User: What chemical problem does this site on the MIP18 family-like domain-containing protein from unclassified Candidatus Bathyarchaeota pose for an antibody Fv?

Target: MITNVKEEETGVLKVEFVPSSPFCPIAFKLATDIKNAAMKVAGVKKALIYCRGHTMEQQINDMTNKEAQ

Starting heavy and light variable domains: VH: QVQLVESGGGVVQPGRSLRLSCAASGFTSSNVVMHWVRQAPGKGLEWVALISHKSDIKYYSDSVKGRFTISRDNSKNTLYLQLKSLRPDDTAVYYCVGYELLPGGGAILHWGQGTLVTVSS VL: DIQMTQSPSSLSASIGDRVTITCRASRHIYDVLNWYQHKPGRAPKLLIYEADKLEAGVPSRFSGSGSGTDFTFTISSLQPEDFATYYCQQELSEPWAFGGGTKVDIK

Computed backbone of the complex, before any changes:
Amino acid sequence: MITNVKEEETGVLKVEFVPSSPFCPIAFKLATDIKNAAMKVAGVKKALIYCRGHTMEQQINDMTNKEAQ
Amino acid sequence: QVQLVESGGGVVQPGRSLRLSCAASGFTSSNVVMHWVRQAPGKGLEWVALISHKSDIKYYSDSVKGRFTISRDNSKNTLYLQLKSLRPDDTAVYYCVGYELLPGGGAILHWGQGTLVTVSS
Amino acid sequence: DIQMTQSPSSLSASIGDRVTITCRASRHIYDVLNWYQHKPGRAPKLLIYEADKLEAGVPSRFSGSGSGTDFTFTISSLQPEDFATYYCQQELSEPWAFGGGTKVDIK
């Protein structure tokens, strides 16, 4: 469930979501899907995705918001 | 290799208590959620309860809430289920299930062999 | 809570037959669905995870397909050791929900 969407600066979206379970096995995939969808919005240059309420949320957020290598 | 071994099952009268144990070993991740799943005779599988690695999250099915308590002791790699106020419909094989969350995403399930609890007068 | 509806509840089949079992979830569960084989006196054995992925060491005659709400499990050529009860299970959220099971008996 997406719980917050905010434009931090021009072209930079911050999106927070809460997975269906603190132990959801697809939370990484969900975070990636949300990032990809946010990047398709016109004018968005960067999307920062934050999973909340998951026991691995720090790893999920770090991996998802890592700059493209 | 992961091994889960349940113990503490037996025959008890209604209203009595039991404590089930599950000795765990061999997990490769530190983020392991432990579950209990049971199967009553002639019935399907029913999820009972879970406890997070740090014991800060515990969930129970409605059928056992208020009567069962899940706990774990990570220094002993042991999961517990305290069964209080037992009823005949708590009769089941109780399985310990390890849910190993992986750092890169996904999870691995590991099942124990089960321990039988019979609640009968 | 998510309910899983599994059918059929039982079936009889001969060695070499193709067996098909279905599960329907009460809401969208992506591909977060497992299939188990369960024999009396033993722990449930995971066969298929993420709807269509074969667990290591499981014979290739077992397969799964589907996503969203409708899922199918298939044994392509039934073997003597495959007589068991099979369960689907959603793993998306707690409480975990299991299908009612399908008992596969020898004809």

Expert: The antibody has to cover an exposed, largely hydrophobic surface while satisfying the polar groups within it. On the target, a loop carrying Ser20, Ser21, Pro22, Phe23, Pro25 and Ile26 runs into a helix at Ala27, with Thr55 and Met56 nearby. Numbering is sequential along each chain, rather than by an antibody scheme. All structures here are models, and the binding outcomes are predicted from them, not measured.

User: What does heavy G105D do?

Expert: Heavy Gly105, in CDR-H3, only grazes target Pro25 and Phe28. With aspartate, predicted affinity rises, making this the best design so far. Asp105 packs against target Pro25, Ile26 and Phe28 and hydrogen-bonds to the backbone of Ala27, Phe28 and Lys29. Its carboxylate probably caps the free amide groups at the helix's start, outweighing a lost bond between light Leu92 and target Ser20.

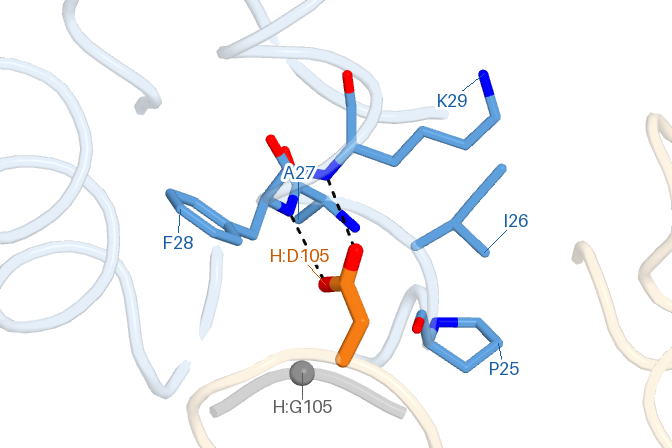
Heavy G105D beside target Pro25 to Lys29, with the old side chain gray, the new one orange and target residues blue. Dashes in these pictures mark polar contacts in a single prediction; only those that persist from model to model count as bonds in the text.

User: And heavy I57M?

Expert: Heavy Ile57, in CDR-H2, rests on target Pro22 and Phe23. Predicted affinity is essentially unchanged, so isoleucine stays. Methionine touches the same pair, suggesting that either hydrophobic shape serves.

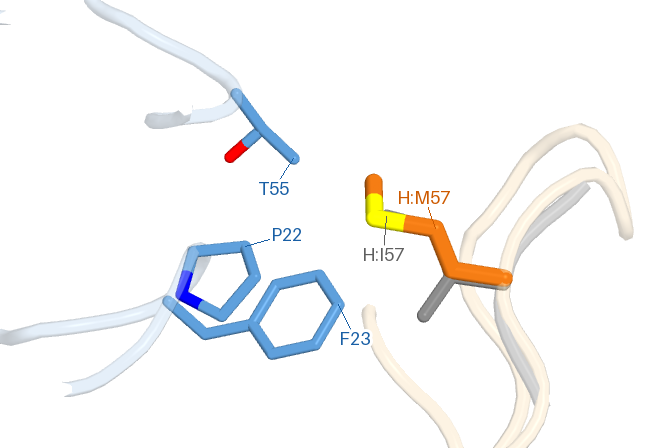
Heavy I57M with target Pro22, Phe23 and Thr55.

User: What about heavy P103R?

Expert: Heavy Pro103, in CDR-H3, lies against target Met56. The modelled interface deteriorates. Arginine finds no stable partner, and heavy Asp105 loses its contacts with target Pro25, Ile26 and Ala27, although light Asp31 gains a salt bridge to target Lys29. A long, charged side chain probably suits this hydrophobic spot poorly.

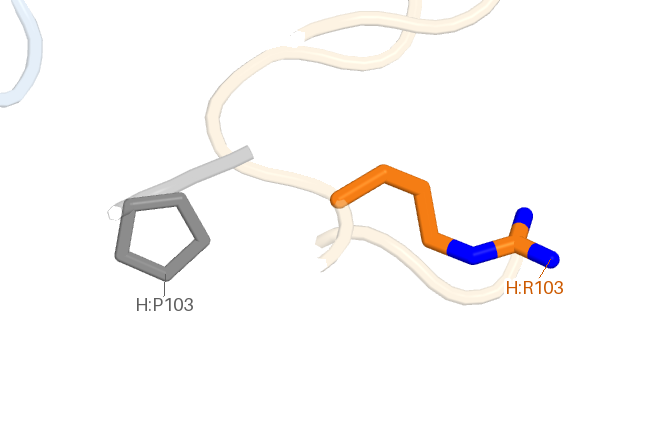
Heavy P103R, with the old binder overlaid on the new pose and no target residue near enough to draw.

User: How does heavy L101F/D105Y fare?

Expert: In CDR-H3, Leu101 touches target Phe23 and Pro25, while Asp105 caps the helix. Predicted affinity is lower. Heavy Phe101 reaches target Phe23, His54, Thr55 and Met56, but Tyr105 makes no lasting contact, and heavy Gly106 loses its backbone bond to target Pro25. The missing cap is a plausible cause, though the mutations cannot be separated.

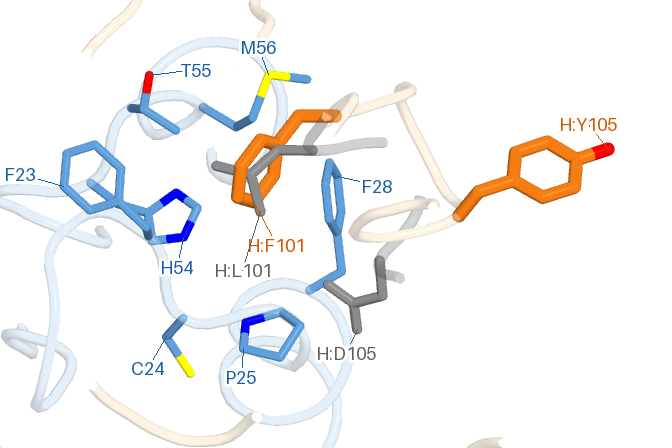
Heavy L101F/D105Y with target Phe23, Pro25, Phe28 and His54 to Met56.

User: What happens with heavy S52E/Y99W?

Expert: Heavy Ser52, in CDR-H2, sits against target Phe23, and heavy Tyr99, in CDR-H3, brushes Phe23 and Pro25. Predicted affinity falls sharply. The variant has no reliable pose, so its contacts are unknown. Added charge or bulk around Phe23 could be responsible.

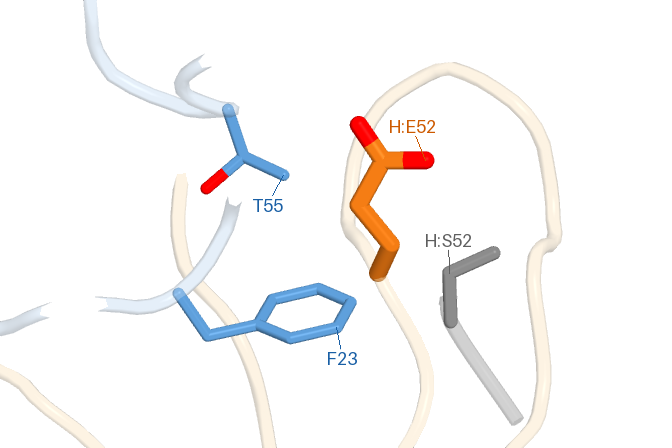
Heavy S52E with target Phe23 and Thr55.

User: And heavy N31Y/light S93R?

Expert: Heavy Asn31, in CDR-H1, now only skims target Thr55 and Met56, as light Ser93, in CDR-L3, does Ser20 and Ser21. Predicted affinity holds about level, and neither mutation is kept. Tyr31 packs against target Met56 and hydrogen-bonds to Gln59, while Arg93 meets Ser20. These extra contacts bring no evident net benefit.

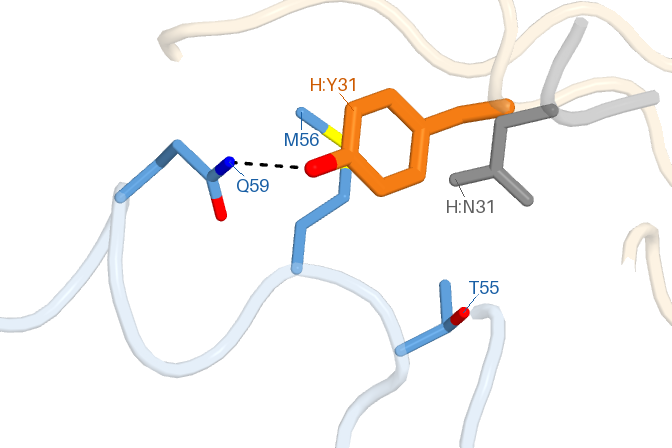
Heavy N31Y with target Thr55, Met56 and Gln59.

User: What comes of heavy L50W/light R27L?

Expert: Heavy Leu50, in CDR-H2, contacts target Phe23, whereas light Arg27, in CDR-L1, has no regular target partner. The modelled interface deteriorates severely, leaving no trustworthy pose. Tryptophan may take the room Phe23 needs, but the light mutation could also contribute.

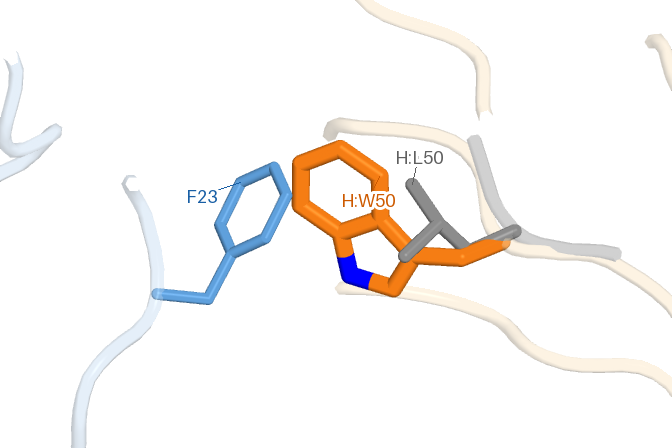
Heavy L50W beside target Phe23, with the variant overlaid on the earlier design's pose.

User: How about heavy Y59L/P103R?

Expert: Heavy Tyr59, in CDR-H2, packs against target Pro22, and Pro103 against Met56. This variant has lower predicted affinity. Neither replacement keeps a firm contact, and heavy Asp105 again loses part of its hold, although other heavy residues close in on Met56. P103R is unfavorable alone, so the cost of Y59L is unclear.

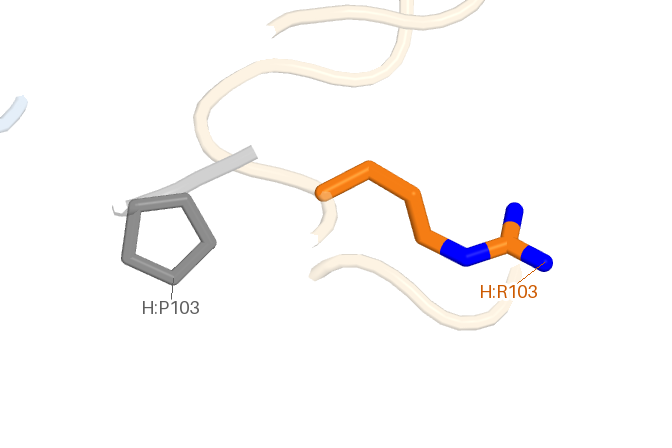
Heavy P103R, with the old binder superposed on the new pose and no target residue within drawing range.

User: And heavy Y59L/D105Y?

Expert: This replaces the ring against target Pro22 and the carboxylate on the helix backbone. Predicted affinity falls. Heavy Leu59 does not engage the target, while Tyr105 touches target Ile26 and Lys29 without the capping bonds. Either loss could matter.

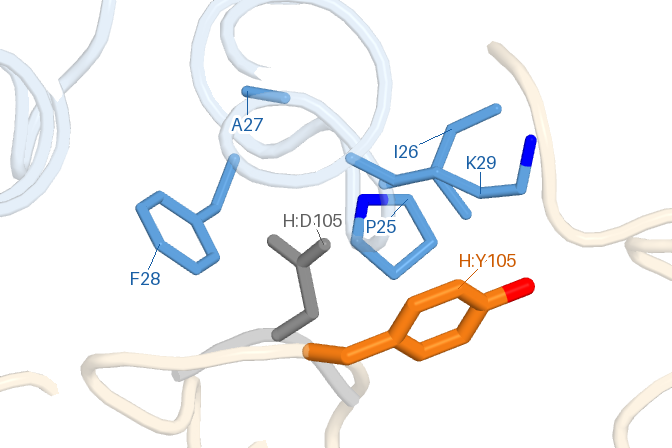
Heavy D105Y with target Pro25 to Lys29.

User: What does heavy P103I/light S93E do?

Expert: Heavy Pro103 touches target Met56, and light Ser93 is in marginal contact with Ser20 and Ser21. The modelled interface improves, and both mutations enter the best design so far. Ile103 spans target Met56 and Met63, while Glu93 packs against Ser20 and hydrogen-bonds to it. Wider hydrophobic coverage and the new polar bond may both help, in unknown shares.

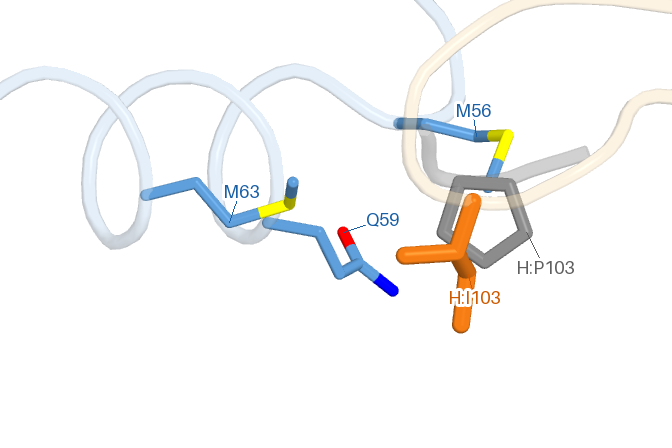
Heavy P103I with target Met56, Gln59 and Met63.

User: What about heavy L101W/light E94H?

Expert: Heavy Leu101 lies among target Phe23, Pro25 and Met56, and light Glu94, in CDR-L3, hydrogen-bonds to Ser21. Predicted affinity is much lower, and no dependable pose emerges. Tryptophan may crowd the site, histidine may forfeit the serine bond, or both.

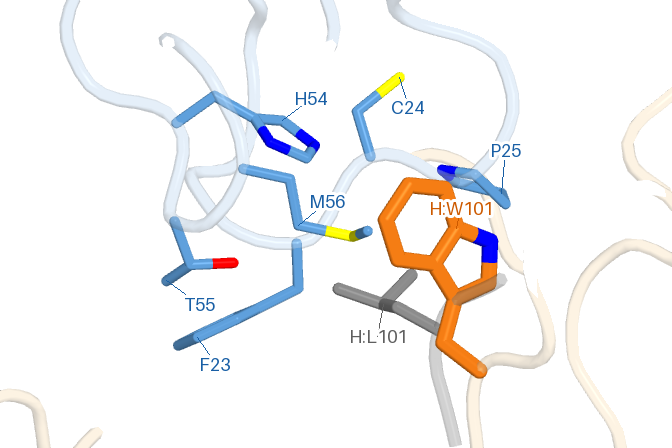
Heavy L101W near target Phe23, Pro25 and Met56, with the variant overlaid on the earlier design's pose.

User: How does heavy D105R/light Y30N turn out?

Expert: Heavy Asp105 provides the cap, while light Tyr30, in CDR-L1, covers target Ile26 and Leu30. Predicted affinity falls. Arg105 has no consistent contact, Asn30 retains only Ile26, and the bond from heavy Gly106 to target Pro25 disappears. Arginine's side chain cannot accept hydrogen bonds from backbone amides, a likely handicap alongside the reduced packing.

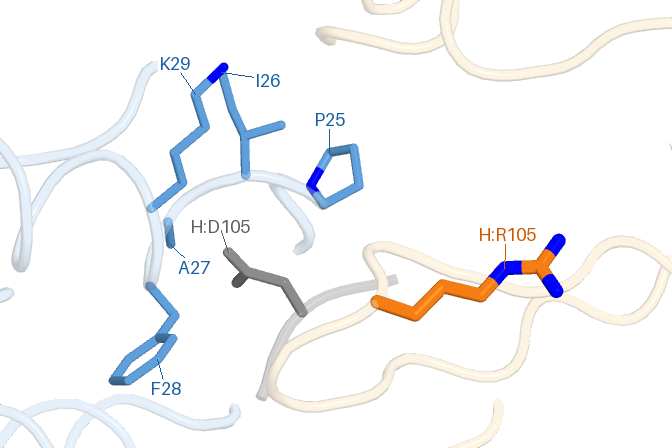
Heavy D105R with target Pro25 to Lys29.

User: And heavy D105W/light E93Y?

Expert: Heavy Asp105 bonds to the target helix, and light Glu93 to target Ser20. The modelled interface deteriorates greatly. Trp105 touches only target Lys29, Tyr93 meets Ser20 without bonding, and heavy Tyr59 leaves target Pro22. Light Leu92 regains its bond to Ser20, but that apparently cannot make up for two lost carboxylates.

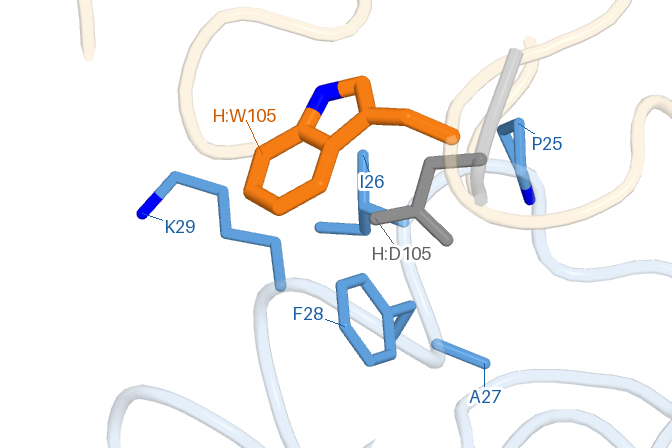
Heavy D105W with target Pro25 to Lys29.

User: What happens with heavy L50V/light E91D?

Expert: Heavy Leu50 packs against target Phe23, and light Glu91, in CDR-L3, just reaches Pro25. Predicted affinity is higher, so this becomes the best design so far. Both shorter residues keep those contacts, and light Glu94 now also packs against Phe23. The ring may settle better with more room, though neither mutation can be credited alone.

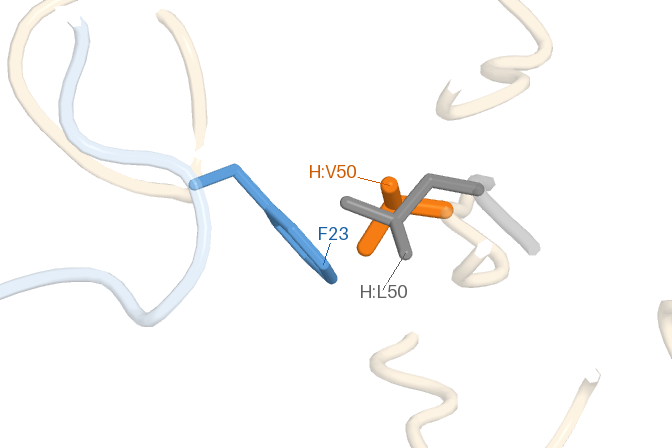
Heavy L50V with target Phe23.

User: What about heavy N31L?

Expert: Heavy Asn31 makes only glancing contact with target Thr55 and Met56. Predicted affinity falls steeply. Leucine holds no target contact, heavy Leu101 loses target Phe23, and heavy Asp105 loses Pro25 and Ile26, though a few contacts form elsewhere. The local contacts do not explain so large an effect, especially as the variant with tyrosine here held level.

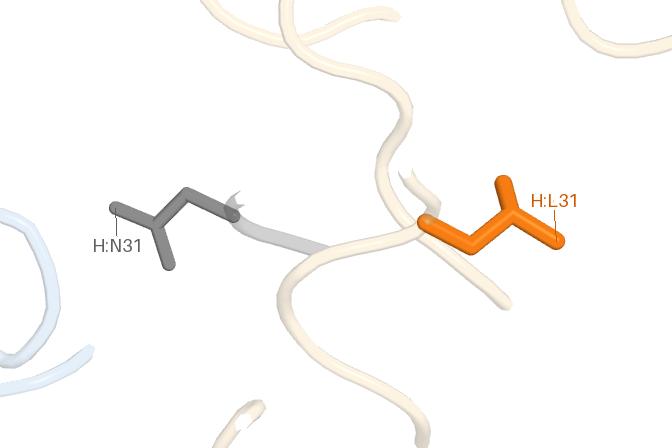
Heavy N31L, with the old binder overlaid on the new pose and no target residue close enough to show.

User: And heavy D105Y/light V32F?

Expert: Heavy Asp105 caps the helix, and light Val32, in CDR-L1, sits against target Pro25 and Ile26. The variant's predicted affinity is far lower. The pose shifts, leaving Tyr105 on target Lys29 and Phe32 on Ile26, while heavy Ile103 loses both target methionines. Two added rings probably overfill this region while removing the cap.

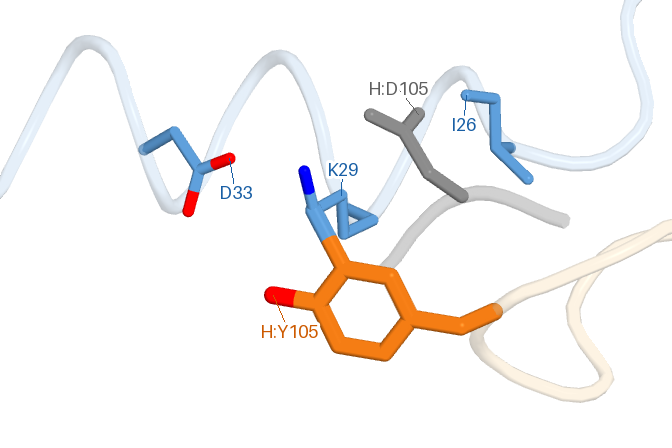
Heavy D105Y near target Ile26, Lys29 and Asp33, with the old binder overlaid on the new pose.

User: What does heavy G106A do?

Expert: Heavy Gly106, in CDR-H3, forms a backbone-to-backbone hydrogen bond with target Pro25. Predicted affinity barely moves, and glycine is retained. Alanine loses that bond, and heavy Asp105 loses some contacts. New packing may compensate, including heavy Tyr59 on target Phe23 and heavy Ile103 on Phe28.

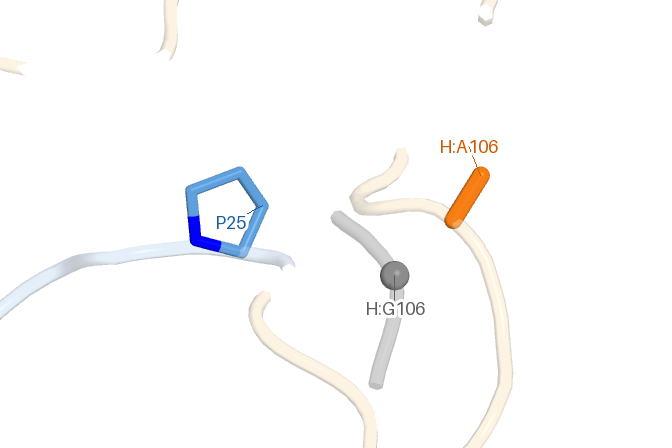
Heavy G106A with target Pro25.

User: How about heavy S52K?

Expert: Heavy Ser52 borders target Phe23. The modelled interface deteriorates. Lysine still touches Phe23 and adds a hydrogen bond to target Thr55, but light Glu94 loses its contact with the ring. A long, charged residue probably disturbs how Phe23 is seated, which would also fit the earlier glutamate variant.

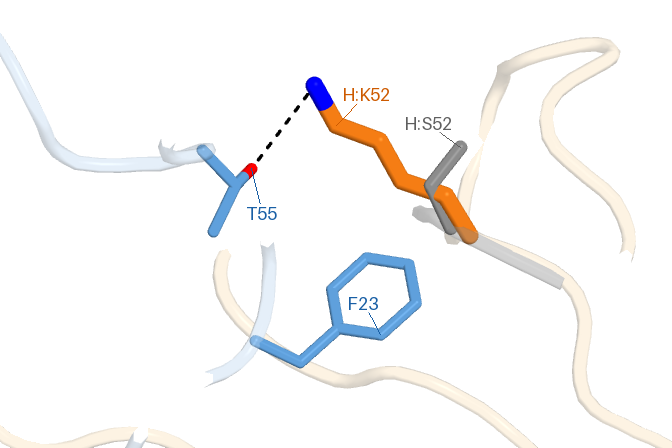
Heavy S52K with target Phe23 and Thr55.

User: Which design is best overall?

Expert: The one combining heavy L50V/P103I/G105D with light E91D/S93E. Its predicted affinity is much higher than the starting design's, and its interface is modelled with confidence.

Final sequences: VH: QVQLVESGGGVVQPGRSLRLSCAASGFTSSNVVMHWVRQAPGKGLEWVAVISHKSDIKYYSDSVKGRFTISRDNSKNTLYLQLKSLRPDDTAVYYCVGYELLIGDGAILHWGQGTLVTVSS VL: DIQMTQSPSSLSASIGDRVTITCRASRHIYDVLNWYQHKPGRAPKLLIYEADKLEAGVPSRFSGSGSGTDFTFTISSLQPEDFATYYCQQDLEEPWAFGGGTKVDIK

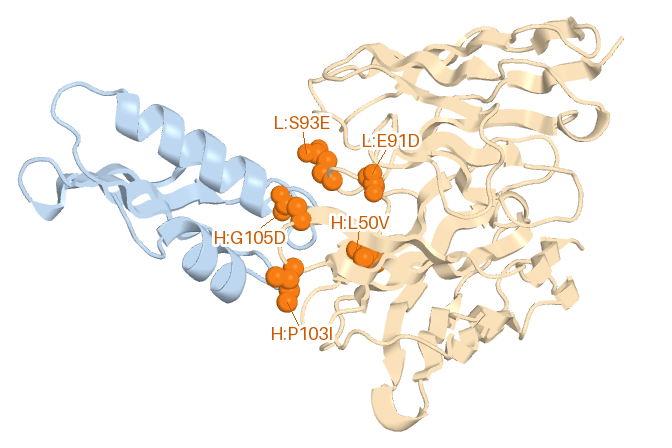
The whole final complex, with the target pale blue, the binder pale orange and side chains that differ from the start as orange spheres.

User: So what does this target want from a binder?

Expert: The predictions favor aspartate at heavy 105, capping the target backbone from Ala27 to Lys29. It is the only gain traced to a single mutation. Every variant placing an aromatic residue or arginine there has lower predicted affinity, although each carries a second mutation.

Around target Pro22 and Phe23, they favor snug packing from heavy Val33, Val50, Tyr59 and Leu101, with a small serine at 52 and isoleucine or methionine at 57. Heavy 103 suits a hydrophobic residue, with isoleucine reaching target Met56 and Met63. Light Tyr30, Val32 and Leu92 cover target Ile26, while light Glu93 and Glu94 accept hydrogen bonds from target Ser20 and Ser21.

The predictions argue against arginine at heavy 103, long charged residues at heavy 52 and leucine at heavy 31. Less certainly, since the evidence comes from paired mutations, they disfavor tryptophan around target Phe23 and extra bulk at light 32.